The target, a four-helix bundle protein from unclassified Planctomycetota (possibly one domain of it): MSGTSYRDLEVWQSSMDLAVECYNLTKEIPQGENDALAGQLQRTAASIPATIAKGQAMQNPKEFFNHLSIANGSVAELETYLQIAERLDYIDSDHIKQLKQKAETIAASISRLQKPFADKIQQ

The starting binder, a 112-residue nanobody: EVQLVESGGGLVQAGGSLRLSCVASGIGYNFFVAAWYRQPPGNERDWVATIPGGMTLYADSVKGRFTVSRDNAKNTLYLQMNSLEPEDTATYYCWDVDKDIWGQGTLVTVSS

Here is the predicted structure of the unmutated complex.
């Protein structure tokens, strides 16, 4: 490896961990009551690290910036589904709080990673 | 745990050159998304250059005069500054954007 892989990004590693935790969390959702919600949680959670990886792999700063924006949108979408699951009493509030904090940290990291590219654009 | 240390600043005459170094502590450290910023006296930090995955971006004010490079074997990021102008006077900082680690800065003063 040349040391330029998206695997070396801490935000990718953290978003991978979040995705796995979300997959495990969906096992707590009552089977058969809302399989669509569990599916949306899983797909959205997995899309965060996948979009970060795709953006980096294109080796284009503008594409990386754009994919980071899309990934941050997916973080907001994930938080929405976690909130729905909480309001339906499908998932314990303490688990939801922990995952929301991780999602917020990831969103902040994504925005930080965009900062130098945004500064170039503003010139 | 990881620390970034800038060095190579100093006083230089207009038209001169300086090479700044940013050394990261820790074995196996890789700069992946990193940047140089500078803070002129009494002003905000301004972006200078970025290394995003092997391609470098420069602020228009330094393009053609400054070159960023890295040596991951030495855990070091470099800023080569040529044709320096008094307007380049600033404290220069390196930032590992991914890990959110800033160095403490090195002062560059360019006299006319």
């Amino acid at each position: 490896m040349s040391g330029t892989s998206y695997r070396d990004l801490e935000v990718w590693q953290s978003s991978m961990d979040l995705a796995v935790e979300c997959y495990n969390l969906t096992k707590e959702i009552p089977q058969g009551e809302n399989d669509a919600l569990a599916g949306q949680l899983q797909r959205t959670a997995a899309s965060i690290p996948a979009t970060i990886a795709k953006g980096q792999a294109m080796q284009n700063p503008k594409e990386f910036f754009n994919h980071l924006s899309i990934a941050n949108g997916s973080v907001a979408e994930l938080e929405t589904y976690l909130q729905i699951a909480e309001r339906l009493d499908y998932i314990d509030s303490d688990h939801i709080k922990q995952l929301k904090q991780k999602a917020e940290t990831i969103a902040a990291s994504i925005s930080r990673l965009q900062k130098p590219f945004a500064d170039k654009i503003q010139q | 745990e990881v620390q970034l240390v800038e060095s190579g600043g100093g006083l230089v005459q207009a038209g001169g050159s300086l090479r700044l170094s940013c050394v990261a502590s820790g074995i196996g450290y890789n700069f992946f998304v990193a940047a140089w910023y500078r803070q002129p006296p009494g002003n905000e930090r301004d972006w200078v250059a970025t290394i995003p995955g092997g391609m470098t971006l420069y602020a228009d004010s330094v393009k053609g005069r400054f070159t960023v490079s890295r040596d991951n074997a030495k855990n070091t990021l470099y800023l080569q500054m040529n044709s320096l102008e008094p307007e380049d006077t600033a404290t220069y900082y390196c930032w590992d954007v991914d890990k959110d680690i800033w160095g403490q800065g090195t002062l560059v003063t360019v006299s006319s």

The site joined the target's N-terminal stretch around Leu9, the region from Gln56 to Pro61, and the C-terminal segment from Arg112 to Gln123. All three CDRs and several framework residues reached it. Numbering is sequential along each chain and follows no antibody scheme. All structures and outcomes were computed, and none was confirmed by experiment.

## Step 1: V33Y

Binder Val33, in CDR1, rested against target Leu113. Against the starting design, V33Y was predicted to make a better binder, and the variant became the incumbent. Tyr33 also reached target Phe64 and Pro116 and hydrogen-bonded to the Leu113 backbone. The ring probably covered hydrophobic surface beyond valine's reach, outweighing a lost salt bridge between binder Asp60 and target Lys120.

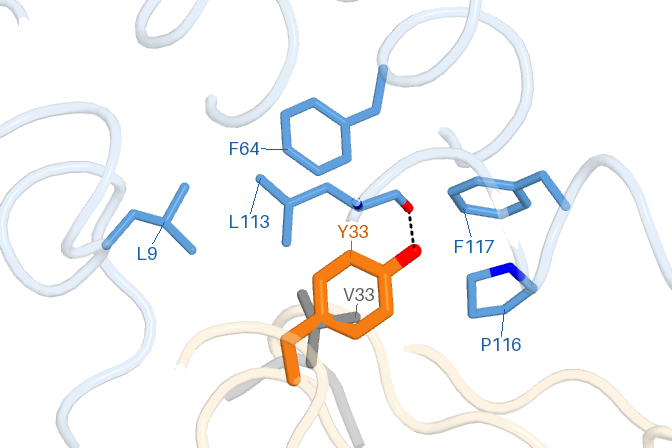
V33Y, with the old side chain gray, the new one orange, and target Leu9, Phe64, Leu113, Pro116 and Phe117 blue. Dashes in these pictures mark polar contacts in a single prediction; only those that persist from model to model count as bonds in the text.

## Step 2: D100W

Binder Asp100, in CDR3, formed a salt bridge with target Arg112. Versus the incumbent, the D100W variant was modelled as much the weaker binder. Trp100 still touched Arg112, but the bridge disappeared and binder Trp95 and Val97 lost their hold on that arginine. The bulky indole may have displaced it.

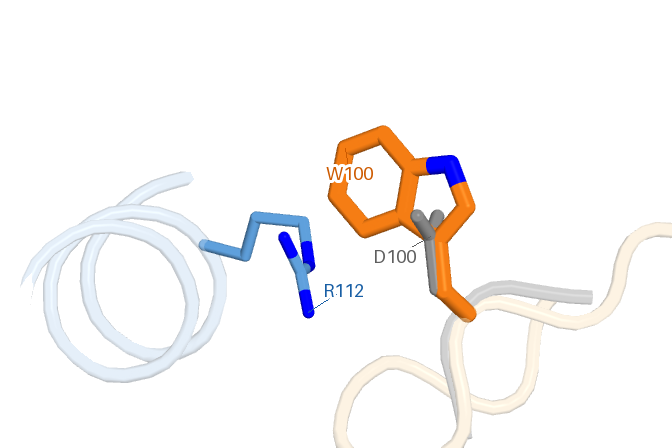
D100W beside target Arg112.

## Step 3: F32Y+P52V

Binder Phe32, in CDR1, lay against target Gly3 and Asp8, while Pro52, in CDR2, had no steady partner. With F32Y+P52V, the complex was predicted to form more readily, and both substitutions were kept. Tyr32 spread over target Thr4, Ser5, Asp8 and Leu9 and hydrogen-bonded to Gln56, while binder Val52 grazed target Phe64 and Phe117. Either substitution, or both, could account for the gain.

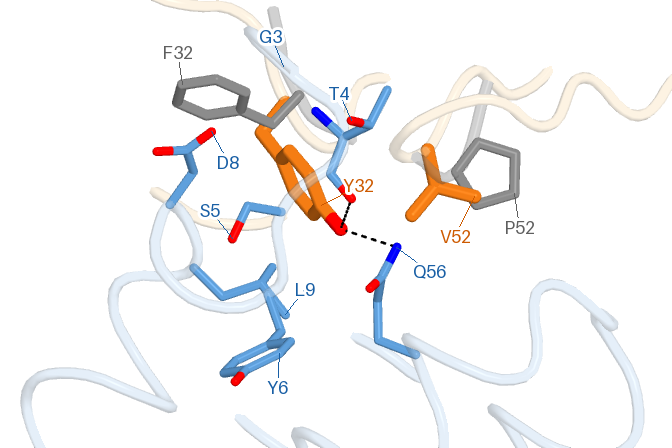
F32Y+P52V, with target residues including Ser5, Asp8, Leu9 and Gln56.

## Step 4: D98N

Binder Asp98, in CDR3, touched target Leu9 and hydrogen-bonded to the Glu10 backbone and, through its own backbone, to Arg112. The computed verdict on D98N was stabilizing for binding, and it was carried forward. Asn98 added a hydrogen bond to the backbone of target Asp8. A neutral amide that can donate hydrogen bonds probably suited this acidic stretch better than a carboxylate.

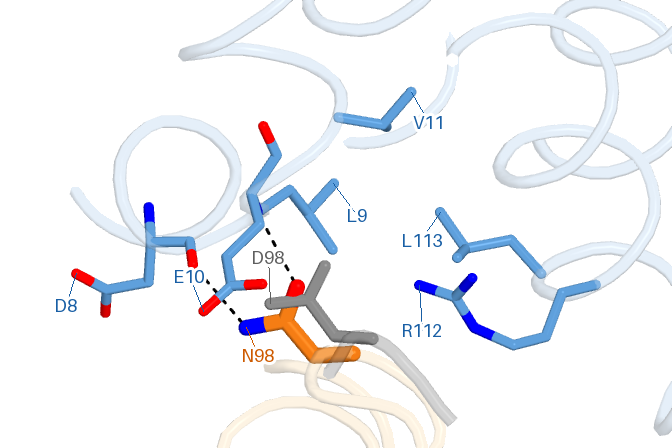
D98N among target Asp8, Leu9, Glu10 and Arg112.

## Step 5: V97Y+N98D

Binder Val97, in CDR3, sat against target Arg112, Leu113 and Pro116, and its neighbour Asn98 held the backbone of target Asp8 and Glu10. With V97Y+N98D, the binder was expected to bind far less tightly than the incumbent. It could not be placed reliably on the target, so no contacts explain the loss or divide it between the substitutions.

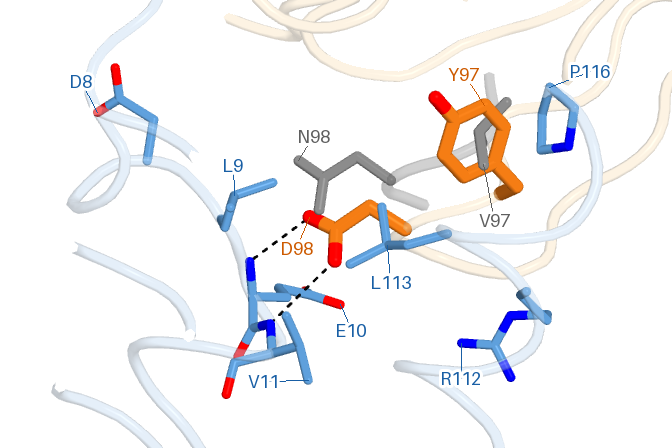
V97Y+N98D, with target Asp8, Glu10, Arg112, Leu113 and Pro116.

## Step 6: V97W

Besides its side-chain packing, binder Val97 hydrogen-bonded to target Arg112 through its backbone. Against the incumbent, V97W was predicted to leave a far poorer binder. Trp97 kept that bond and reached target Phe64 and Phe117, but binder Asn30 lost its bond to target Asp8, and binder Tyr32 came off target Ser5 and Leu9. The large ring may have levered CDR1 aside.

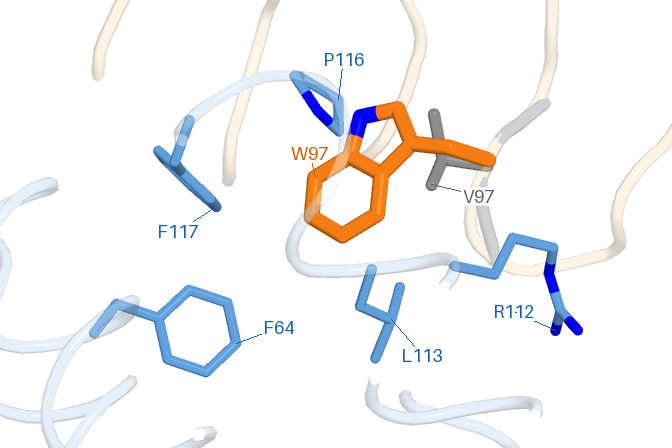
V97W among target Phe64, Arg112, Leu113, Pro116 and Phe117.

## Step 7: N30R

Binder Asn30, in CDR1, hydrogen-bonded to target Asp8. The N30R variant was modelled as about as good a binder as the incumbent, which stayed. Arg30 made a salt bridge with the same aspartate, apparently trading one polar contact for another of similar worth.

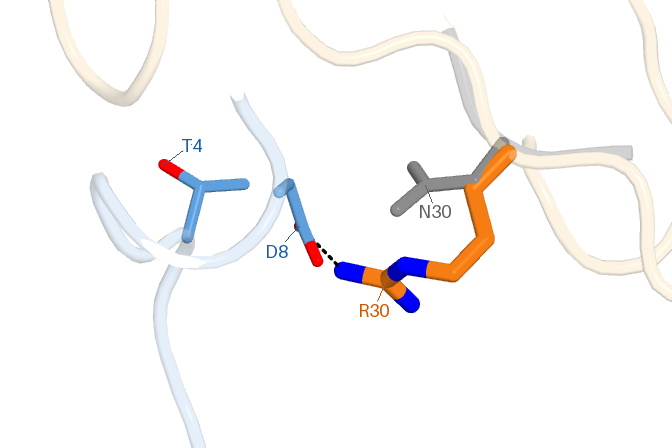
N30R near target Thr4 and Asp8.

## Step 8: K99G

Binder Lys99, in CDR3, leaned on target Glu10. After K99G, the complex was predicted to form less readily. Gly99 scarcely reached Glu10, and binder Thr50 and Asp60 lost contacts with target Pro116 and Gln123, respectively. Lost packing, less positive charge near the glutamate, or a looser loop could each have contributed.

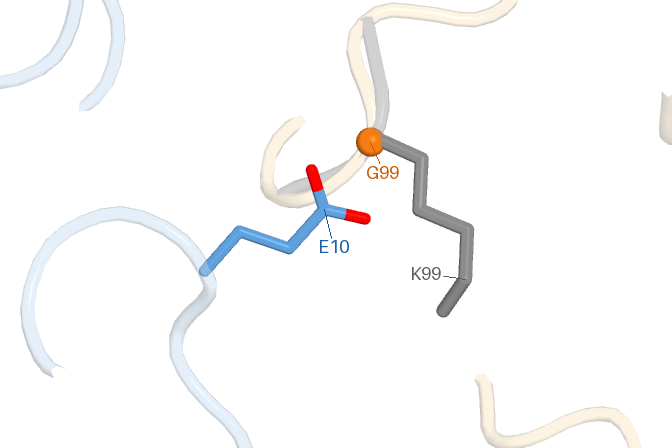
K99G beside target Glu10.

## Step 9: D100Y

In this incumbent, binder Asp100 touched target Arg112 without a salt bridge. The computed verdict on D100Y was strongly destabilizing for binding. Tyr100 still met the arginine, and only a hydrogen bond from binder Asp60 to target Gln123 was lost. The contacts hardly explain so large a drop, though the ring may have been too bulky.

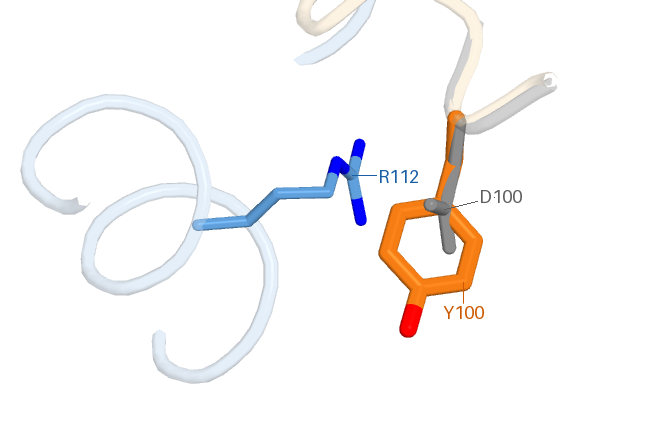
D100Y beside target Arg112.

## Step 10: N30R+N98D

Binder Asn30 and Asn98 both hydrogen-bonded to target Asp8, the latter to its backbone. With N30R+N98D, the binder was expected to bind less tightly. Both bonds vanished, and Arg30 only brushed target Ser2 and Gly3. Since N30R alone had been neutral and D98N favorable, the return to aspartate was the likelier cause.

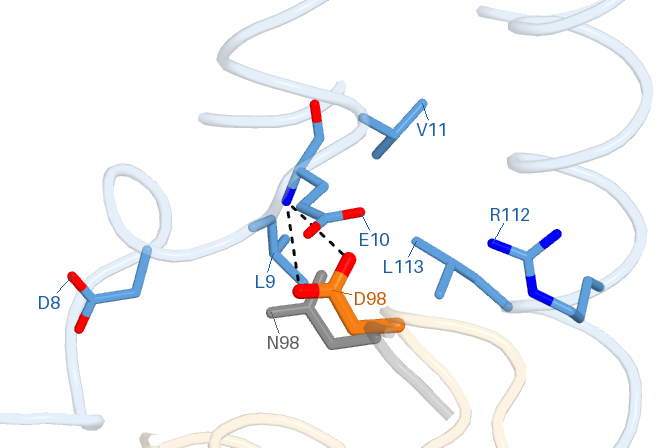
The N98D substitution, with target Asp8, Leu9, Glu10 and Arg112.

## Step 11: V97Y

This step changed only binder Val97, seated against target Arg112, Leu113 and Pro116. Against the incumbent, V97Y was predicted to give a far poorer binder. No dependable binding geometry emerged, so the tyrosine alone sufficed for a loss like that in step 5. Taken with V97W, this suggested too little room for an aromatic ring.

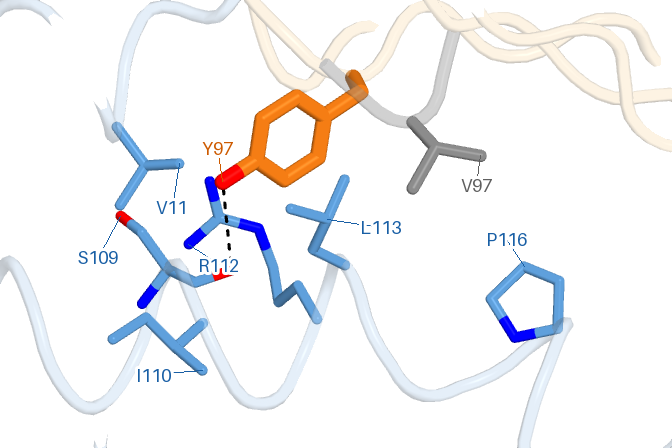
V97Y, with target Val11, Arg112, Leu113 and Pro116.

## Step 12: V52I

Binder Val52 made only glancing contact with target Gln56, Phe64 and Phe117. The V52I variant was modelled as roughly the incumbent's equal and was not kept. Ile52 settled against Gln56 and Phe64, while binder Thr50 came off target Pro116, perhaps cancelling the benefit.

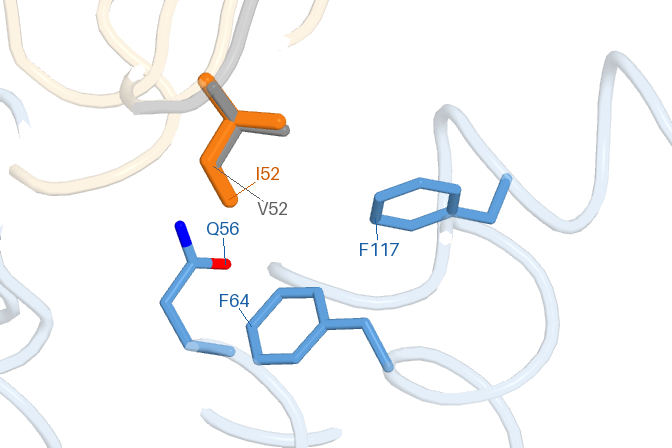
V52I near target Gln56, Phe64 and Phe117.

## Step 13: Y32R

Binder Tyr32 covered target Ser5, Asp8, Leu9 and Gln56, hydrogen-bonding to Gln56 and the Ser5 backbone. After Y32R, the complex was predicted to form less readily. Arg32 touched only Asp8, forming a salt bridge, while binder Asn30 lost its bond to that residue. One charge pair probably could not replace the ring's broad packing.

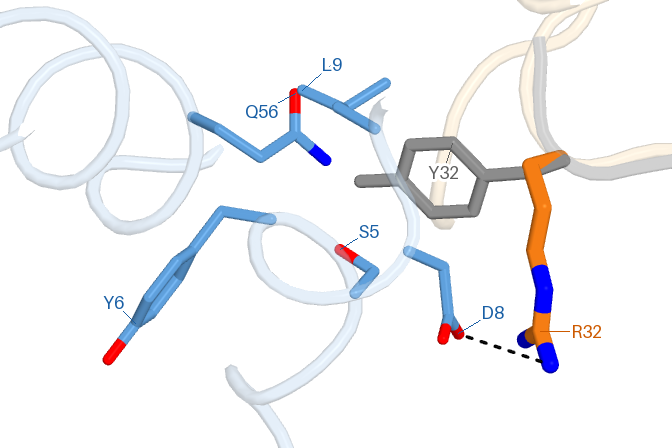
Y32R among target Ser5, Tyr6, Asp8, Leu9 and Gln56.

## Step 14: D100Q

Binder Asp100 had target Arg112 as its sole partner. The computed verdict on D100Q was strongly destabilizing for binding. Gln100 hydrogen-bonded to the arginine, but binder Trp95 and Val97 lost their contacts with it, as in step 2. The longer side chain may have drawn Arg112 away from the rest of CDR3.

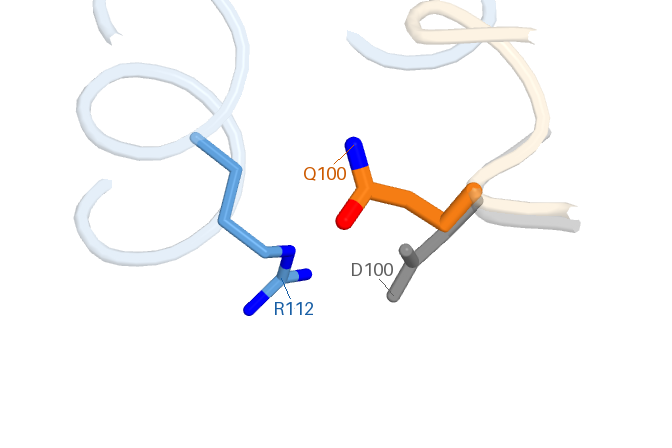
D100Q beside target Arg112.

## Step 15: Y32F

Binder Tyr32 made hydrogen bonds to target Ser5 and Gln56. With Y32F, the binder was expected to bind about as tightly, and the incumbent stayed. Phe32 lacked both bonds but covered the same residues, plus target Gly3 and Thr4. The ring therefore seemed to matter more than its hydroxyl.

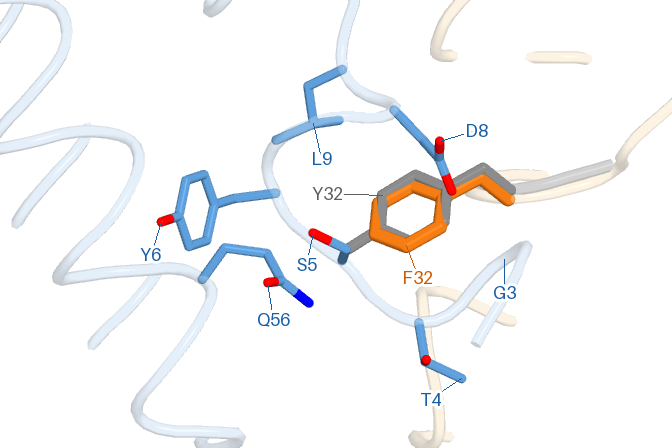
Y32F among target Gly3, Thr4, Ser5, Asp8, Leu9 and Gln56.

## Step 16: L57I

Binder Leu57, in CDR2, lay against target Pro61 and Phe117. Against the incumbent, L57I was predicted to leave binding essentially unchanged, and it was not adopted. Ile57 kept both partners and added target Lys120, while binder Thr50 lost touch with target Pro116. This patch seemed to accept either branched shape.

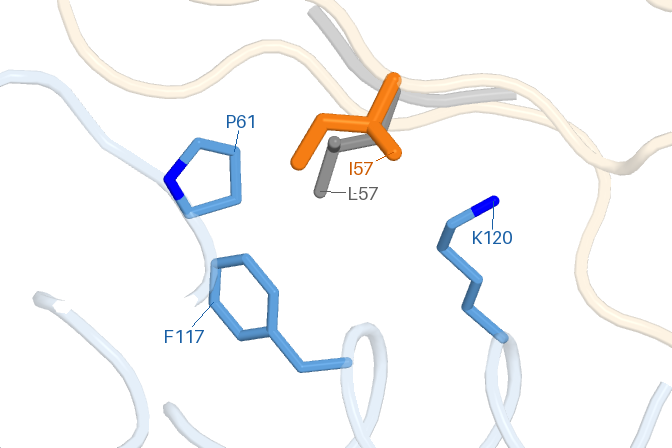
L57I near target Pro61, Phe117 and Lys120.

## Step 17: D100N

Binder Asp100 still rested against target Arg112. The D100N variant was modelled as about as good a binder as the incumbent, which was retained. Asn100 kept the contact. Since asparagine matches aspartate in size, and glutamine, tyrosine and tryptophan all fared badly, shortness probably mattered more here than charge.

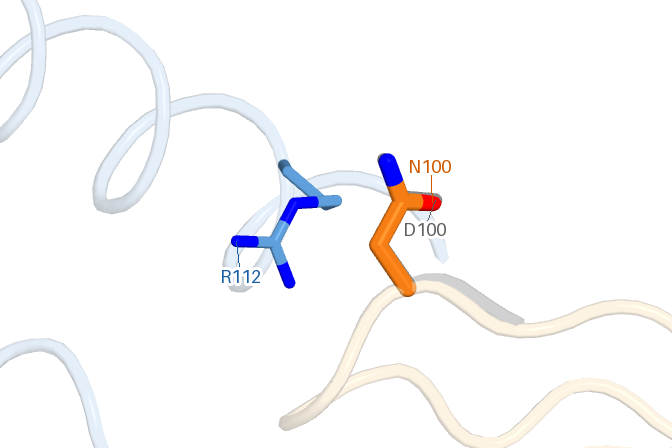
D100N beside target Arg112.

## Step 18: Y32H

Binder Tyr32 linked the target's N-terminal stretch to its Gln56. After Y32H, the complex was predicted to form about as readily, and tyrosine stayed. His32 lost Gln56 but lay against target Gly3, Thr4, Asp8 and Leu9 and hydrogen-bonded to the Thr4 and Ser5 backbone. A smaller flat ring apparently served as well.

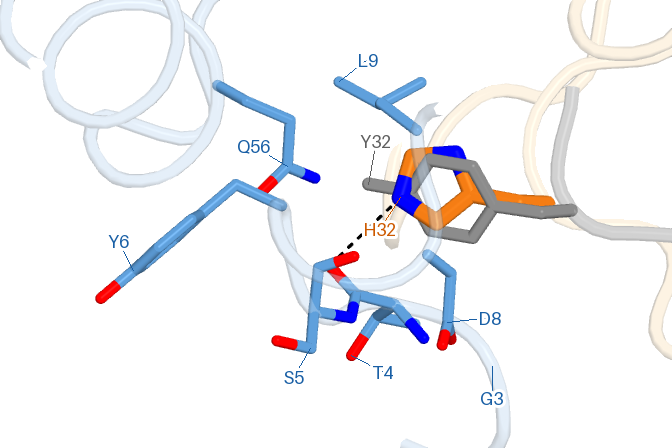
Y32H among target Gly3, Thr4, Ser5, Asp8, Leu9 and Gln56.

## The final design and the target's preferences

The best design carried F32Y+V33Y+P52V+D98N. Its interface was modelled with confidence, and it was predicted to bind far better than the start.

Final sequence: EVQLVESGGGLVQAGGSLRLSCVASGIGYNFYYAAWYRQPPGNERDWVATIVGGMTLYADSVKGRFTVSRDNAKNTLYLQMNSLEPEDTATYYCWDVNKDIWGQGTLVTVSS

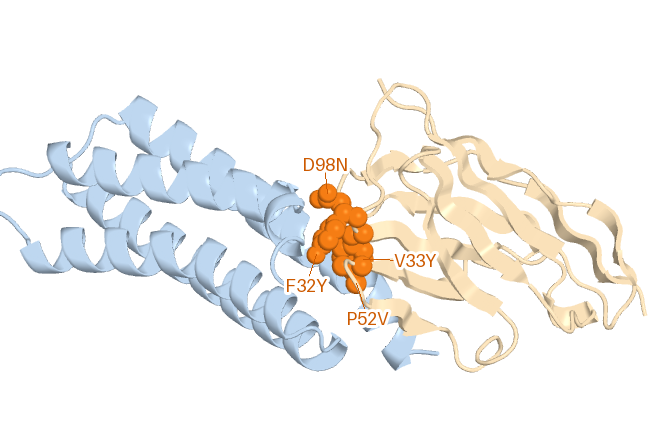
The final complex, with the target pale blue, the binder pale orange and the side chains that differ from the start as orange spheres.

The predictions favored two rings in the binder's CDR1: tyrosine at 33, lying across target Leu113, Pro116 and Phe117, and tyrosine, phenylalanine or histidine at 32, covering the target's N-terminal stretch. In CDR3 they favored compact valine at 97, asparagine at 98 for the backbone of target Asp8 and Glu10, lysine over glycine at 99, and a short aspartate or asparagine at 100 beside target Arg112. The binder tolerated arginine at 30 and isoleucine at 52 or 57. Its Tyr37, Trp47 and Trp95 lined the target's C-terminal helix but were never varied.

The predictions disfavored aromatic bulk at binder position 97, longer or larger side chains at 100, a carboxylate at 98 and arginine at 32. New contacts did not pay when they came at the cost of CDR1's packing on the target's N-terminal stretch or CDR3's hold on target Arg112.